Student: The target is a DUF4352 domain-containing protein from Gemmata massiliana.

Target sequence: MTTLGAVLDAGRNSWQLKDIRVMVRSALGPIELRGPDNAKRMTKESYLQLSVQIANVGVERDVPLSGWATGLTTDGVRVTDGSGKPLDPAKFEGTFTPDRGRPASRAMPGNASEVRLLFPSPPKKADPIQVHLSGAAIGMPEDIKFRIGATGFQIRPPGSQDIPR

Starting minibinder: SRPKIIPMPPEVLPLLGDFRDVLVYFRLLVVLKRARLRGESDEETLDARKRAARASGSDADVDAIDVDIWDRAAREDADALERQ

Predicted complex (target, then binder):
Amino acid sequence: MTTLGAVLDAGRNSWQLKDIRVMVRSALGPIELRGPDNAKRMTKESYLQLSVQIANVGVERDVPLSGWATGLTTDGVRVTDGSGKPLDPAKFEGTFTPDRGRPASRAMPGNASEVRLLFPSPPKKADPIQVHLSGAAIGMPEDIKFRIGATGFQIRPPGSQDIPR
Amino acid sequence: SRPKIIPMPPEVLPLLGDFRDVLVYFRLLVVLKRARLRGESDEETLDARKRAARASGSDADVDAIDVDIWDRAAREDADALERQ
């Protein structure tokens, strides 16, 4: 089948099996860091930010989540450049740290988990960025594979963050 | 059963910046899917879907979100699943 083992364009498609939908969203740009007393700071540097999301798109049953699908670990999440070389995660030392996502041990209908991964902004020649997710986290033997090209990146304007209400 | 590839409607592609917006979208989608399973028309349930999206609380400031645009995207999403 064309869907088994396929590499999906993350900017256009999601992966779905039964009630579980998996998405990879991406953005390039400065990011917000949080520090003591909820102080906020924007980075000067641009980062590749990935949001790996698992949603329950069913109408009735809760979906238990495990492994990376909980958002509590990145075990089973591989991020590489187009040649398959792993990207080195961005390091944030000190008291200002980025949002790492929204963990969950289960997803009710309409709810989701998220893990955020951050990398120094990769060069254009690294495209397409590949994201491979272990299927074991959802009881599947095959990996879920996404690619992110230049058209799949979402660029946030500097200083433009989620506007408070 | 086997995995499906689901196109993401272009209206929801910019949502990375606030995961709460993603949750509002999937809540709209699920309410819509439930209504269709009950045999209700999309028009009959529009107000209920909007109320569900707006009731997500202070963590999701839905007043800043164009719920009409997202509801259309959710309808396209649900339609795409039915075509598969």
């Amino acid at each position: 089948m064309t869907t088994l083992g396929a590499v999906l364009d993350a900017g256009r498609n999601s992966w779905q099996l039964k009630d579980i939908r998996v998405m990879v969203r991406s953005a390039l740009g400065p990011i917000e860091l949080r520090g003591p007393d909820n102080a906020k700071r924007m980075t000067k540097e641009s980062y590749l930010q990935l949001s790996v999301q698992i949603a329950n798109v069913g109408v009735e049953r809760d979906v238990p989540l495990s492994g990376w699908a909980t958002g509590l670990t990145t075990d089973g999440v591989r991020v590489t450049d187009g040649s398959g070389k792993p990207l080195d995660p961005a390091k944030f030392e000190g008291t200002f740290t980025p949002d790492r996502g929204r963990p969950a041990s289960r997803a009710m209908p309409g709810n989701a988990s998220e893990v955020r991964l951050l990398f120094p902004s990769p060069p254009k020649k690294a495209d397409p960025i590949q994201v491979h997710l272990s299927g074991a986290a959802i009881g599947m033997p095959e990996d879920i594979k996404f690619r992110i090209g230049a058209t799949g990146f979402q660029i946030r304007p500097p200083g433009s963050q989620d506007i408070p209400r | 059963s086997r995995p499906k590839i689901i196109p993401m409607p272009p209206e929801v592609l910019p949502l990375l910046g606030d995961f709460r917006d993603v949750l509002v979208y999937f809540r709209l989608l699920v309410v819509l899917k439930r209504a269709r399973l009950r045999g209700e028309s999309d028009e009959e349930t529009l107000d209920a879907r909007k109320r569900a999206a707006r009731a997500s609380g202070s963590d999701a400031d839905v007043d800043a979100i164009d719920v009409d645009i997202w509801d259309r995207a959710a309808r396209e999403d649900a339609d795409a699943l039915e075509r598969q």

Tutor: Every structure and effect here is a computed prediction, not a measurement.

Student: Would the binder mutations Ile6Thr, Met8Asp and Val30Ile be a gain or a loss for binding?

Tutor: A large predicted loss, with no reliable bound structure. In the starting binder, Ile6 and Met8 make backbone hydrogen bonds to target Ser14 and Arg12, while Val30 rests on target Val57, Pro109 and Gly110. Polar replacements may weaken the packing around those bonds, but no mutation can be singled out.

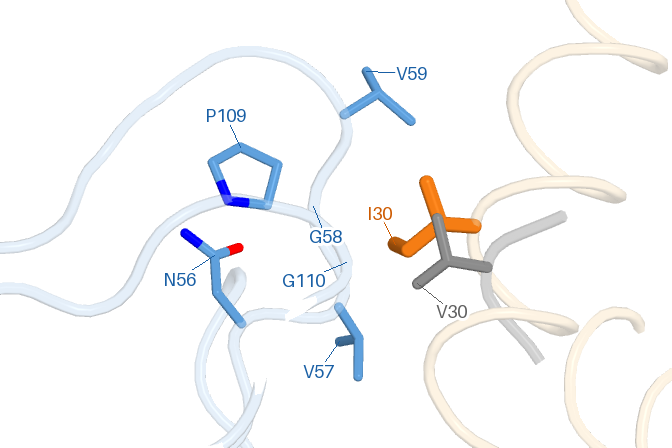
Val30Ile near target Val57, Pro109 and Gly110, with the old side chain gray, the new one orange and target residues blue. In every panel, a dashed line is a polar contact in that particular model; only those that persist from model to model count as bonds in the text.

Student: Say whether Ile5Leu, Leu13Arg and Val30Glu raise binding.

Tutor: They don't; predicted binding drops sharply, and the binder's placement is again uncertain. Ile5 originally meets target Thr3, Leu8 and Asn13, and Leu13's backbone bonds to target Arg25. Arg13 may be repelled by nearby target arginines, and Glu30 brings charge to a largely nonpolar patch.

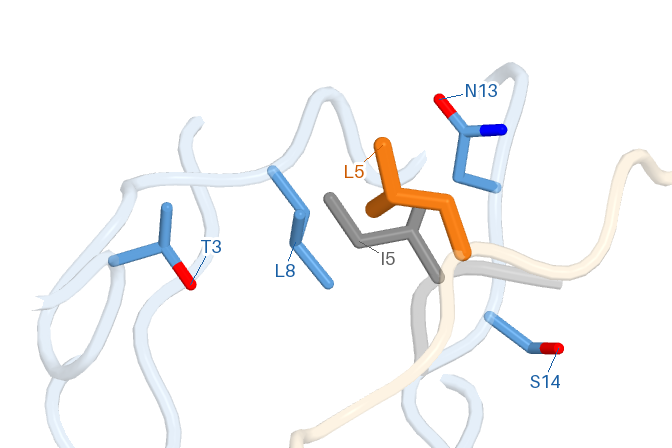
Ile5Leu beside target Thr3, Leu8 and Asn13.

Student: Could Arg2Gln, Leu23Phe and Arg27Tyr give a tighter hold?

Tutor: No, a much looser predicted hold. Position 2 gives up packing against target Met1, and position 27 only grazes target Gly110 either way. Phe23 keeps target Ala112 but trades Asn111 for Gln53, Arg102 and Glu114. It may crowd binder Phe19, which uses that surface, though the contacts leave the cause unclear.

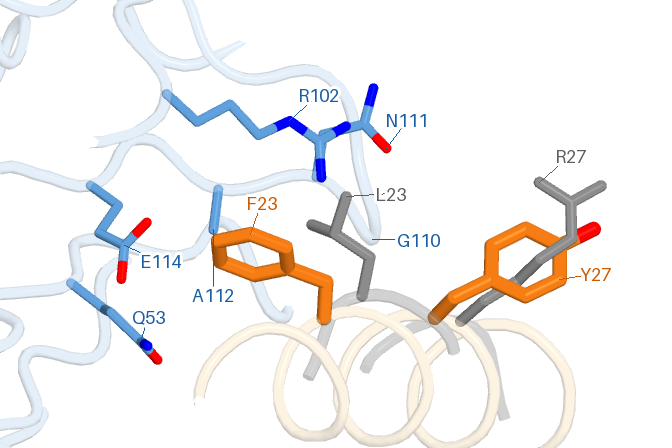
Leu23Phe and Arg27Tyr with target Gln53, Arg102, Gly110 and Ala112.

Student: Would Ile6Pro, Met8Lys and Leu37Met be a gain or a loss?

Tutor: A large computed loss, without a trustworthy pose. Ile6 sits in the binder strand that pairs with the target, and proline lacks the backbone NH for such pairing, a plausible cause. The variant also replaces Met8, against target Asn13 and Ser14, and Leu37, against target Val59.

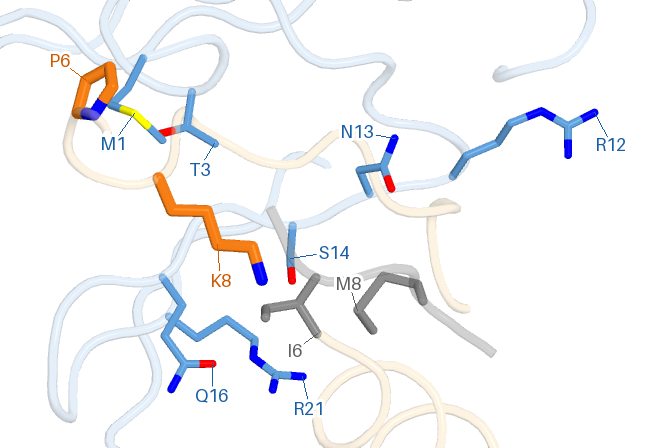
Ile6Pro and Met8Lys overlaid on the earlier design's pose, near target Arg12, Ser14 and Gln16.

Student: Say whether Gly17Asp, Arg20Glu and Val31Asp raise binding.

Tutor: They do in the prediction, and all three carry forward as the running best. Gly17 and Arg20 offered little contact; now Asp17 forms a salt bridge with target Arg25, and Glu20 with target Arg102. Position 31 stays off the interface, while binder Arg27 gains a backbone bond to target Gly110. Matching acids to this arginine-rich face probably helps, though their shares can't be separated.

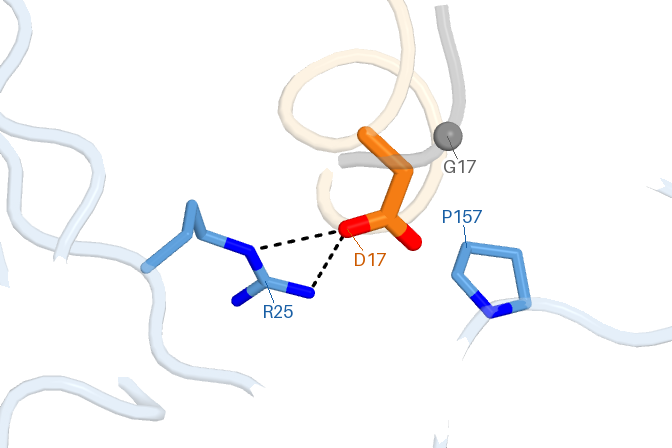
Gly17Asp near target Arg25, with the old binder overlaid on the new pose.

Student: Could Phe19Leu, Phe26Glu and Leu37Phe tighten the hold?

Tutor: No, the modelled hold is far looser. Leu19 keeps target Ala112, Ser113 and Glu114 but loses Gln53 and Arg102. Glu26 bridges to target Arg21, yet abandons the Met23 and Val57 that the ring covered. Phe37 leaves target Val59. A new salt bridge apparently cannot repay so much lost packing.

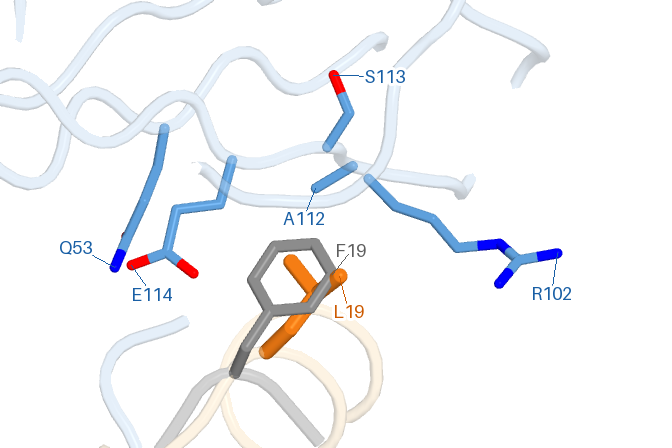
Phe19Leu among target Gln53, Arg102, Ala112 and Glu114.

Student: Are Arg2Val, Leu13Arg and Asp77Gln a gain or a loss?

Tutor: A predicted loss. Val2 picks up target Thr2, but position 13, previously in light contact, now puts positive charge beside target Arg12. Neutral Gln77 gives up the salt bridge to target Arg21. Both charge changes look unfavorable.

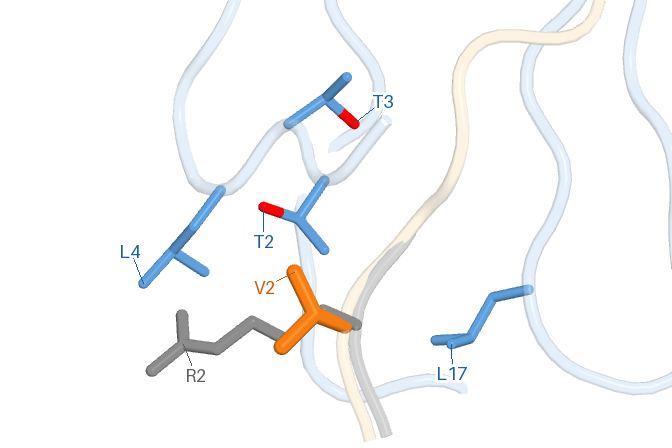
Arg2Val near target Thr2, Thr3 and Leu4.

Student: Say whether Lys4Arg, Val22Ile and Leu37Phe raise binding.

Tutor: They don't; they lower predicted binding. Arg4 preserves the backbone bond to target Gln16, and Ile22 makes fuller contact with target Gln53. Phe37 again comes away from target Val59, and binder Arg27 loses its bond to target Gly110. The ring may disturb how that helix sits.

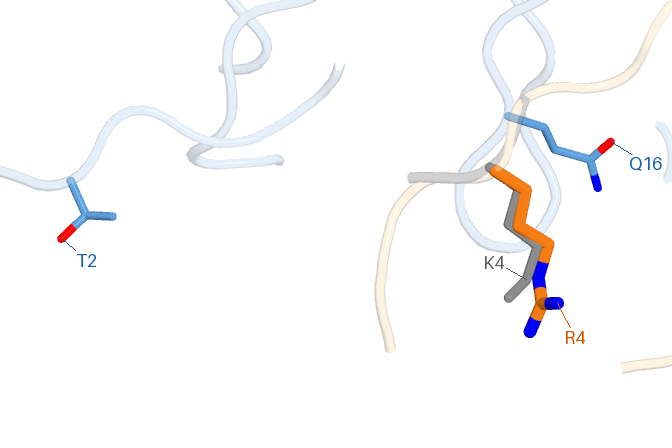
Lys4Arg beside target Thr2 and Gln16.

Student: Could Leu13Tyr, Phe19Leu and Asp77Leu give a tighter hold?

Tutor: No, a looser one is expected. Tyr13 adds hydrogen bonds to the backbone of target Gly11 and Arg12, but Leu19 loses target Gln53. Leu77 drops the bridge to target Arg21, although binder Glu76 steps in. The new contacts seemingly fail to make up for the old.

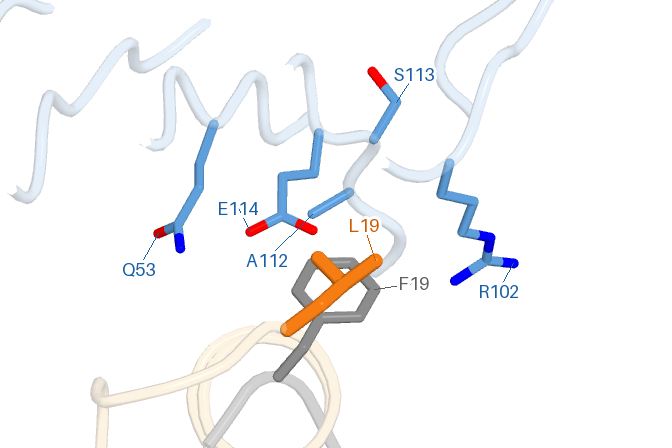
Phe19Leu with target Gln53, Arg102, Ser113 and Glu114.

Student: Would Lys4Trp, Ile6His and Leu16Thr be a gain or a loss?

Tutor: Neither, by prediction, so the running best stays. Positions 4 and 6 keep their backbone bonds to target Gln16 and Ser14. Trp4 adds packing on target Thr2 and Gln16, His6 leaves Gln16 but hydrogen-bonds to target Arg21, and Thr16 adds a bond to target Arg25. The strand seems tolerant while its pairing survives.

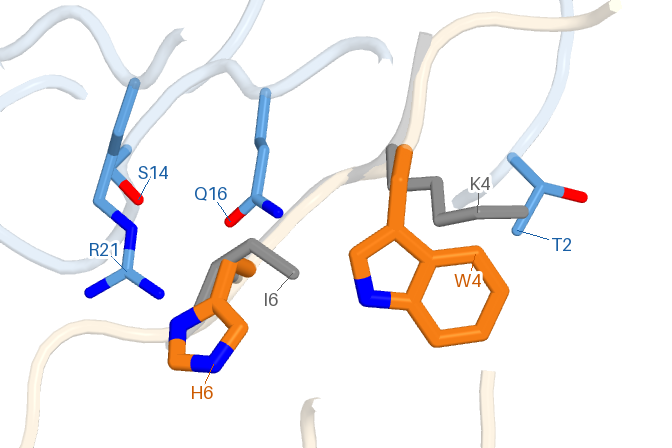
Ile6His and Lys4Trp near target Thr2, Ser14, Gln16 and Arg21.

Student: Say whether Lys4Arg, Ile5Ala and Phe26Met raise binding.

Tutor: They don't; computed binding is flat. Arg4 still pairs with target Gln16, and even Ala5 reaches target Leu8 and Asn13. Met26 loses target Arg21 and Val57 but keeps Met23 and Ala55. Compared with the glutamate variant, this suggests nonpolar cover matters more there than a ring.

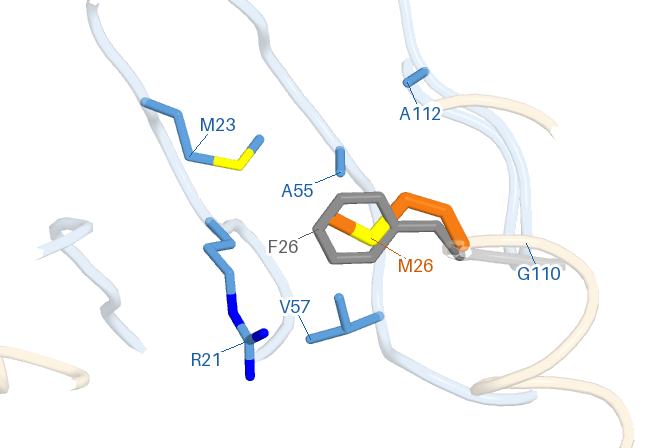
Phe26Met facing target Arg21, Met23, Ala55 and Val57.

Student: Could Asp17Met, Phe19Leu and Arg34Lys tighten the hold?

Tutor: No, the predicted hold loosens. Met17 cannot bridge to target Arg25, and binder Glu20 loses its bridge too. Leu19 retains only target Arg102 and Glu114. Lys34 still touches target Val59 but no longer bonds to its backbone. Leu19 has fared poorly each time, though always alongside other mutations.

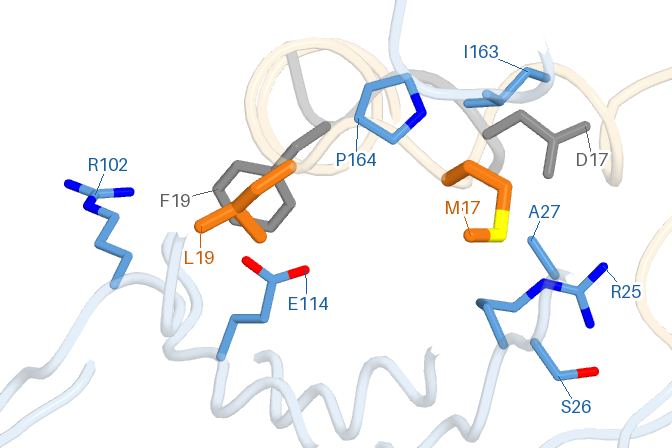
Phe19Leu and Asp17Met near target Arg25, Arg102 and Glu114.

Student: Are Arg2Tyr, Lys4Asn and Leu37Ala a gain or a loss?

Tutor: Neither one in the model. Position 2 remains peripheral, and Asn4 keeps the backbone bond to target Gln16. Ala37 loses target Val59 with no apparent net cost, so that missing contact alone probably doesn't explain the Phe37 variants; bulk might.

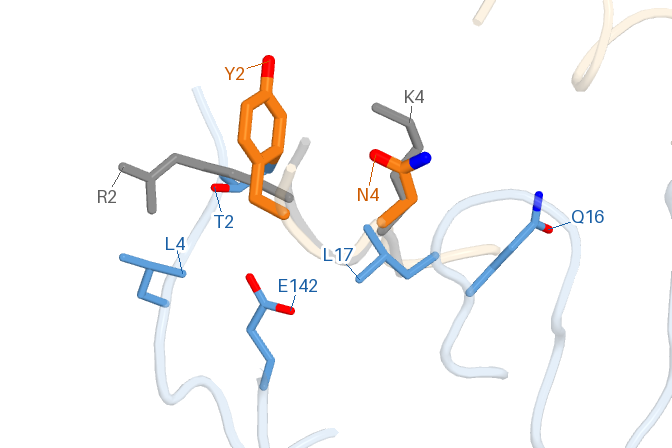
Lys4Asn and Arg2Tyr with target Leu4, Gln16 and Leu17.

Student: Say whether Ile5Leu, Met8Leu and Asp17Ser raise binding.

Tutor: They don't; predicted binding falls. Leu5 keeps target Leu8 and Asn13. Leu8 of the binder keeps the backbone bond to target Arg12, while its packing shifts from Ser14 to Arg12, Asn13 and Met23. Ser17 forfeits the bridge to target Arg25, a likely cause given the Met17 variant.

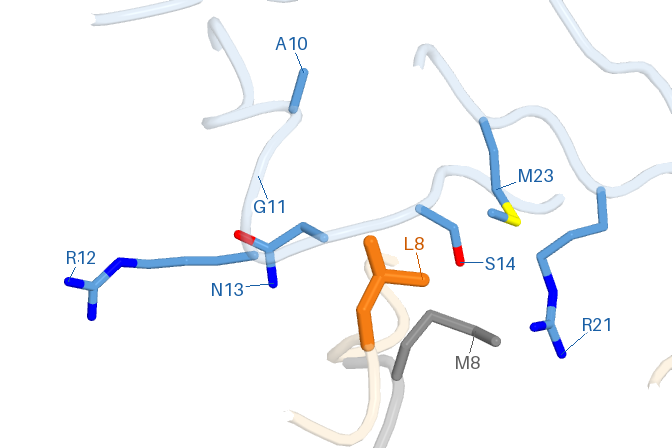
Met8Leu among target Arg12, Asn13, Ser14 and Met23.

Student: Could Phe19Trp, Lys33Asp and Arg34His give a tighter hold?

Tutor: No, a far looser predicted hold, with no dependable pose. Tryptophan may be too large for Phe19's place between target Gln53, Arg102 and Glu114. Lys33 and Arg34 bond to the backbone of target Val57 and Val59, which shorter side chains may not reach.

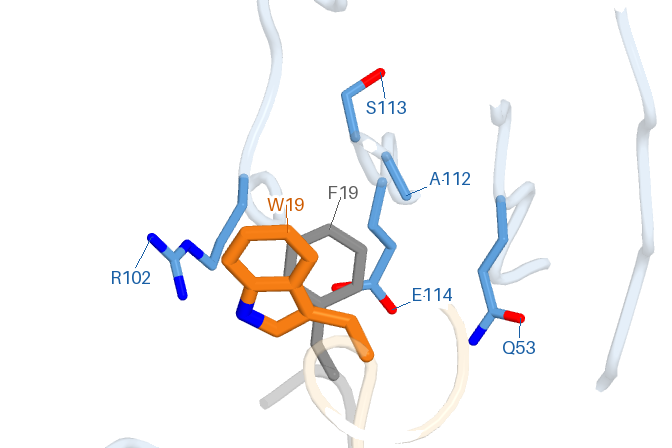
Phe19Trp beside target Gln53, Arg102 and Glu114.

Student: Would Lys4Leu, Pro7Val and Met8Tyr be a gain or a loss?

Tutor: A predicted gain, and all three join the running best. Leu4 adds packing to its backbone bond with target Gln16. Val7, like the proline, only brushes target Arg12 and Asn13, but may suit a strand better. Position 8 loses its backbone bond to target Arg12, while the tyrosine hydrogen-bonds to target Ser14 and Arg21. Its ring and hydroxyl plausibly suit that polar surface, though it isn't tested alone.

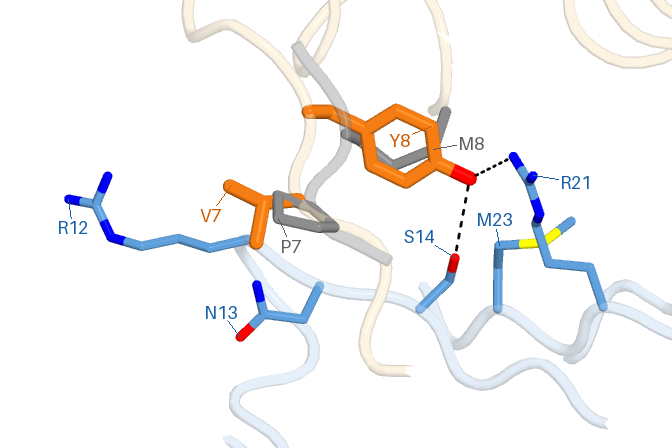
Met8Tyr and Pro7Val near target Arg12, Ser14 and Arg21.

Student: Say whether Val22Ile, Leu32Ile and Glu44Val raise binding.

Tutor: They don't; modelled binding stays level, and the running best is kept. Ile22 meets target Gln53 as valine did, though binder Phe19 loses that contact. Positions 32 and 44 lie off the interface before and after.

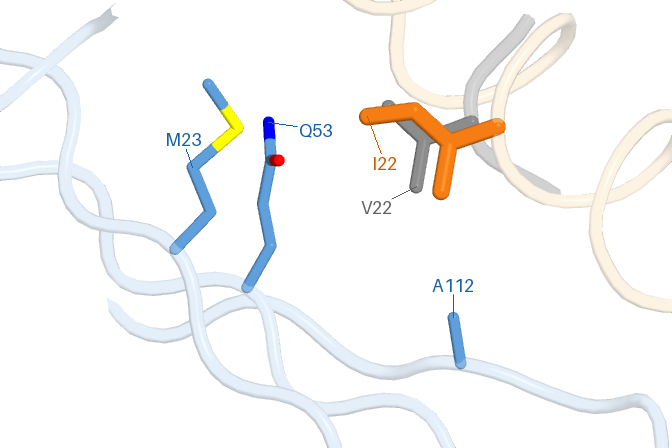
Val22Ile near target Met23, Gln53 and Ala112.

Student: Which design is best overall, and what does this target want?

Tutor: The best carries Lys4Leu, Pro7Val, Met8Tyr, Gly17Asp, Arg20Glu and Val31Asp. It has a confidently modelled interface and better predicted binding than the start.

Final sequence: SRPLIIVYPPEVLPLLDDFEDVLVYFRLLVDLKRARLRGESDEETLDARKRAARASGSDADVDAIDVDIWDRAAREDADALERQ

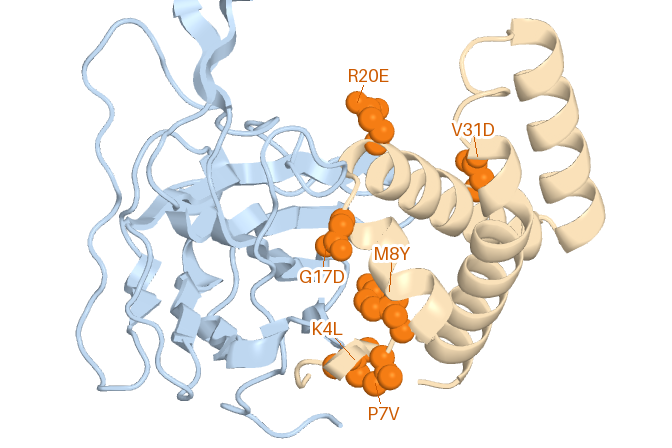
The final complex, with the target pale blue, the binder pale orange and side chains that differ from the start as orange spheres.

The predictions favor a binder strand paired through positions 4 and 6 with target Gln16 and Ser14, followed by Tyr8 reaching target Ser14 and Arg21. They favor acids facing the target's arginines: Asp17 for Arg25, Glu20 for Arg102 and Asp77 for Arg21.

Along the main binding helix, they favor phenylalanine at 19, leucine at 23, a sizeable nonpolar residue at 26 over target Met23 and Ala55, and valine at 30 against target Val57. Long Lys33 and Arg34 supply bonds to the target's backbone. Positions 2, 4 and 22 appear more forgiving.

Since the mutations come in groups, the warnings are inferences: avoid proline at 6, arginine at 13, acids at 26 or 30, bulky rings at 23 or 37, and replacing Asp17 or Phe19.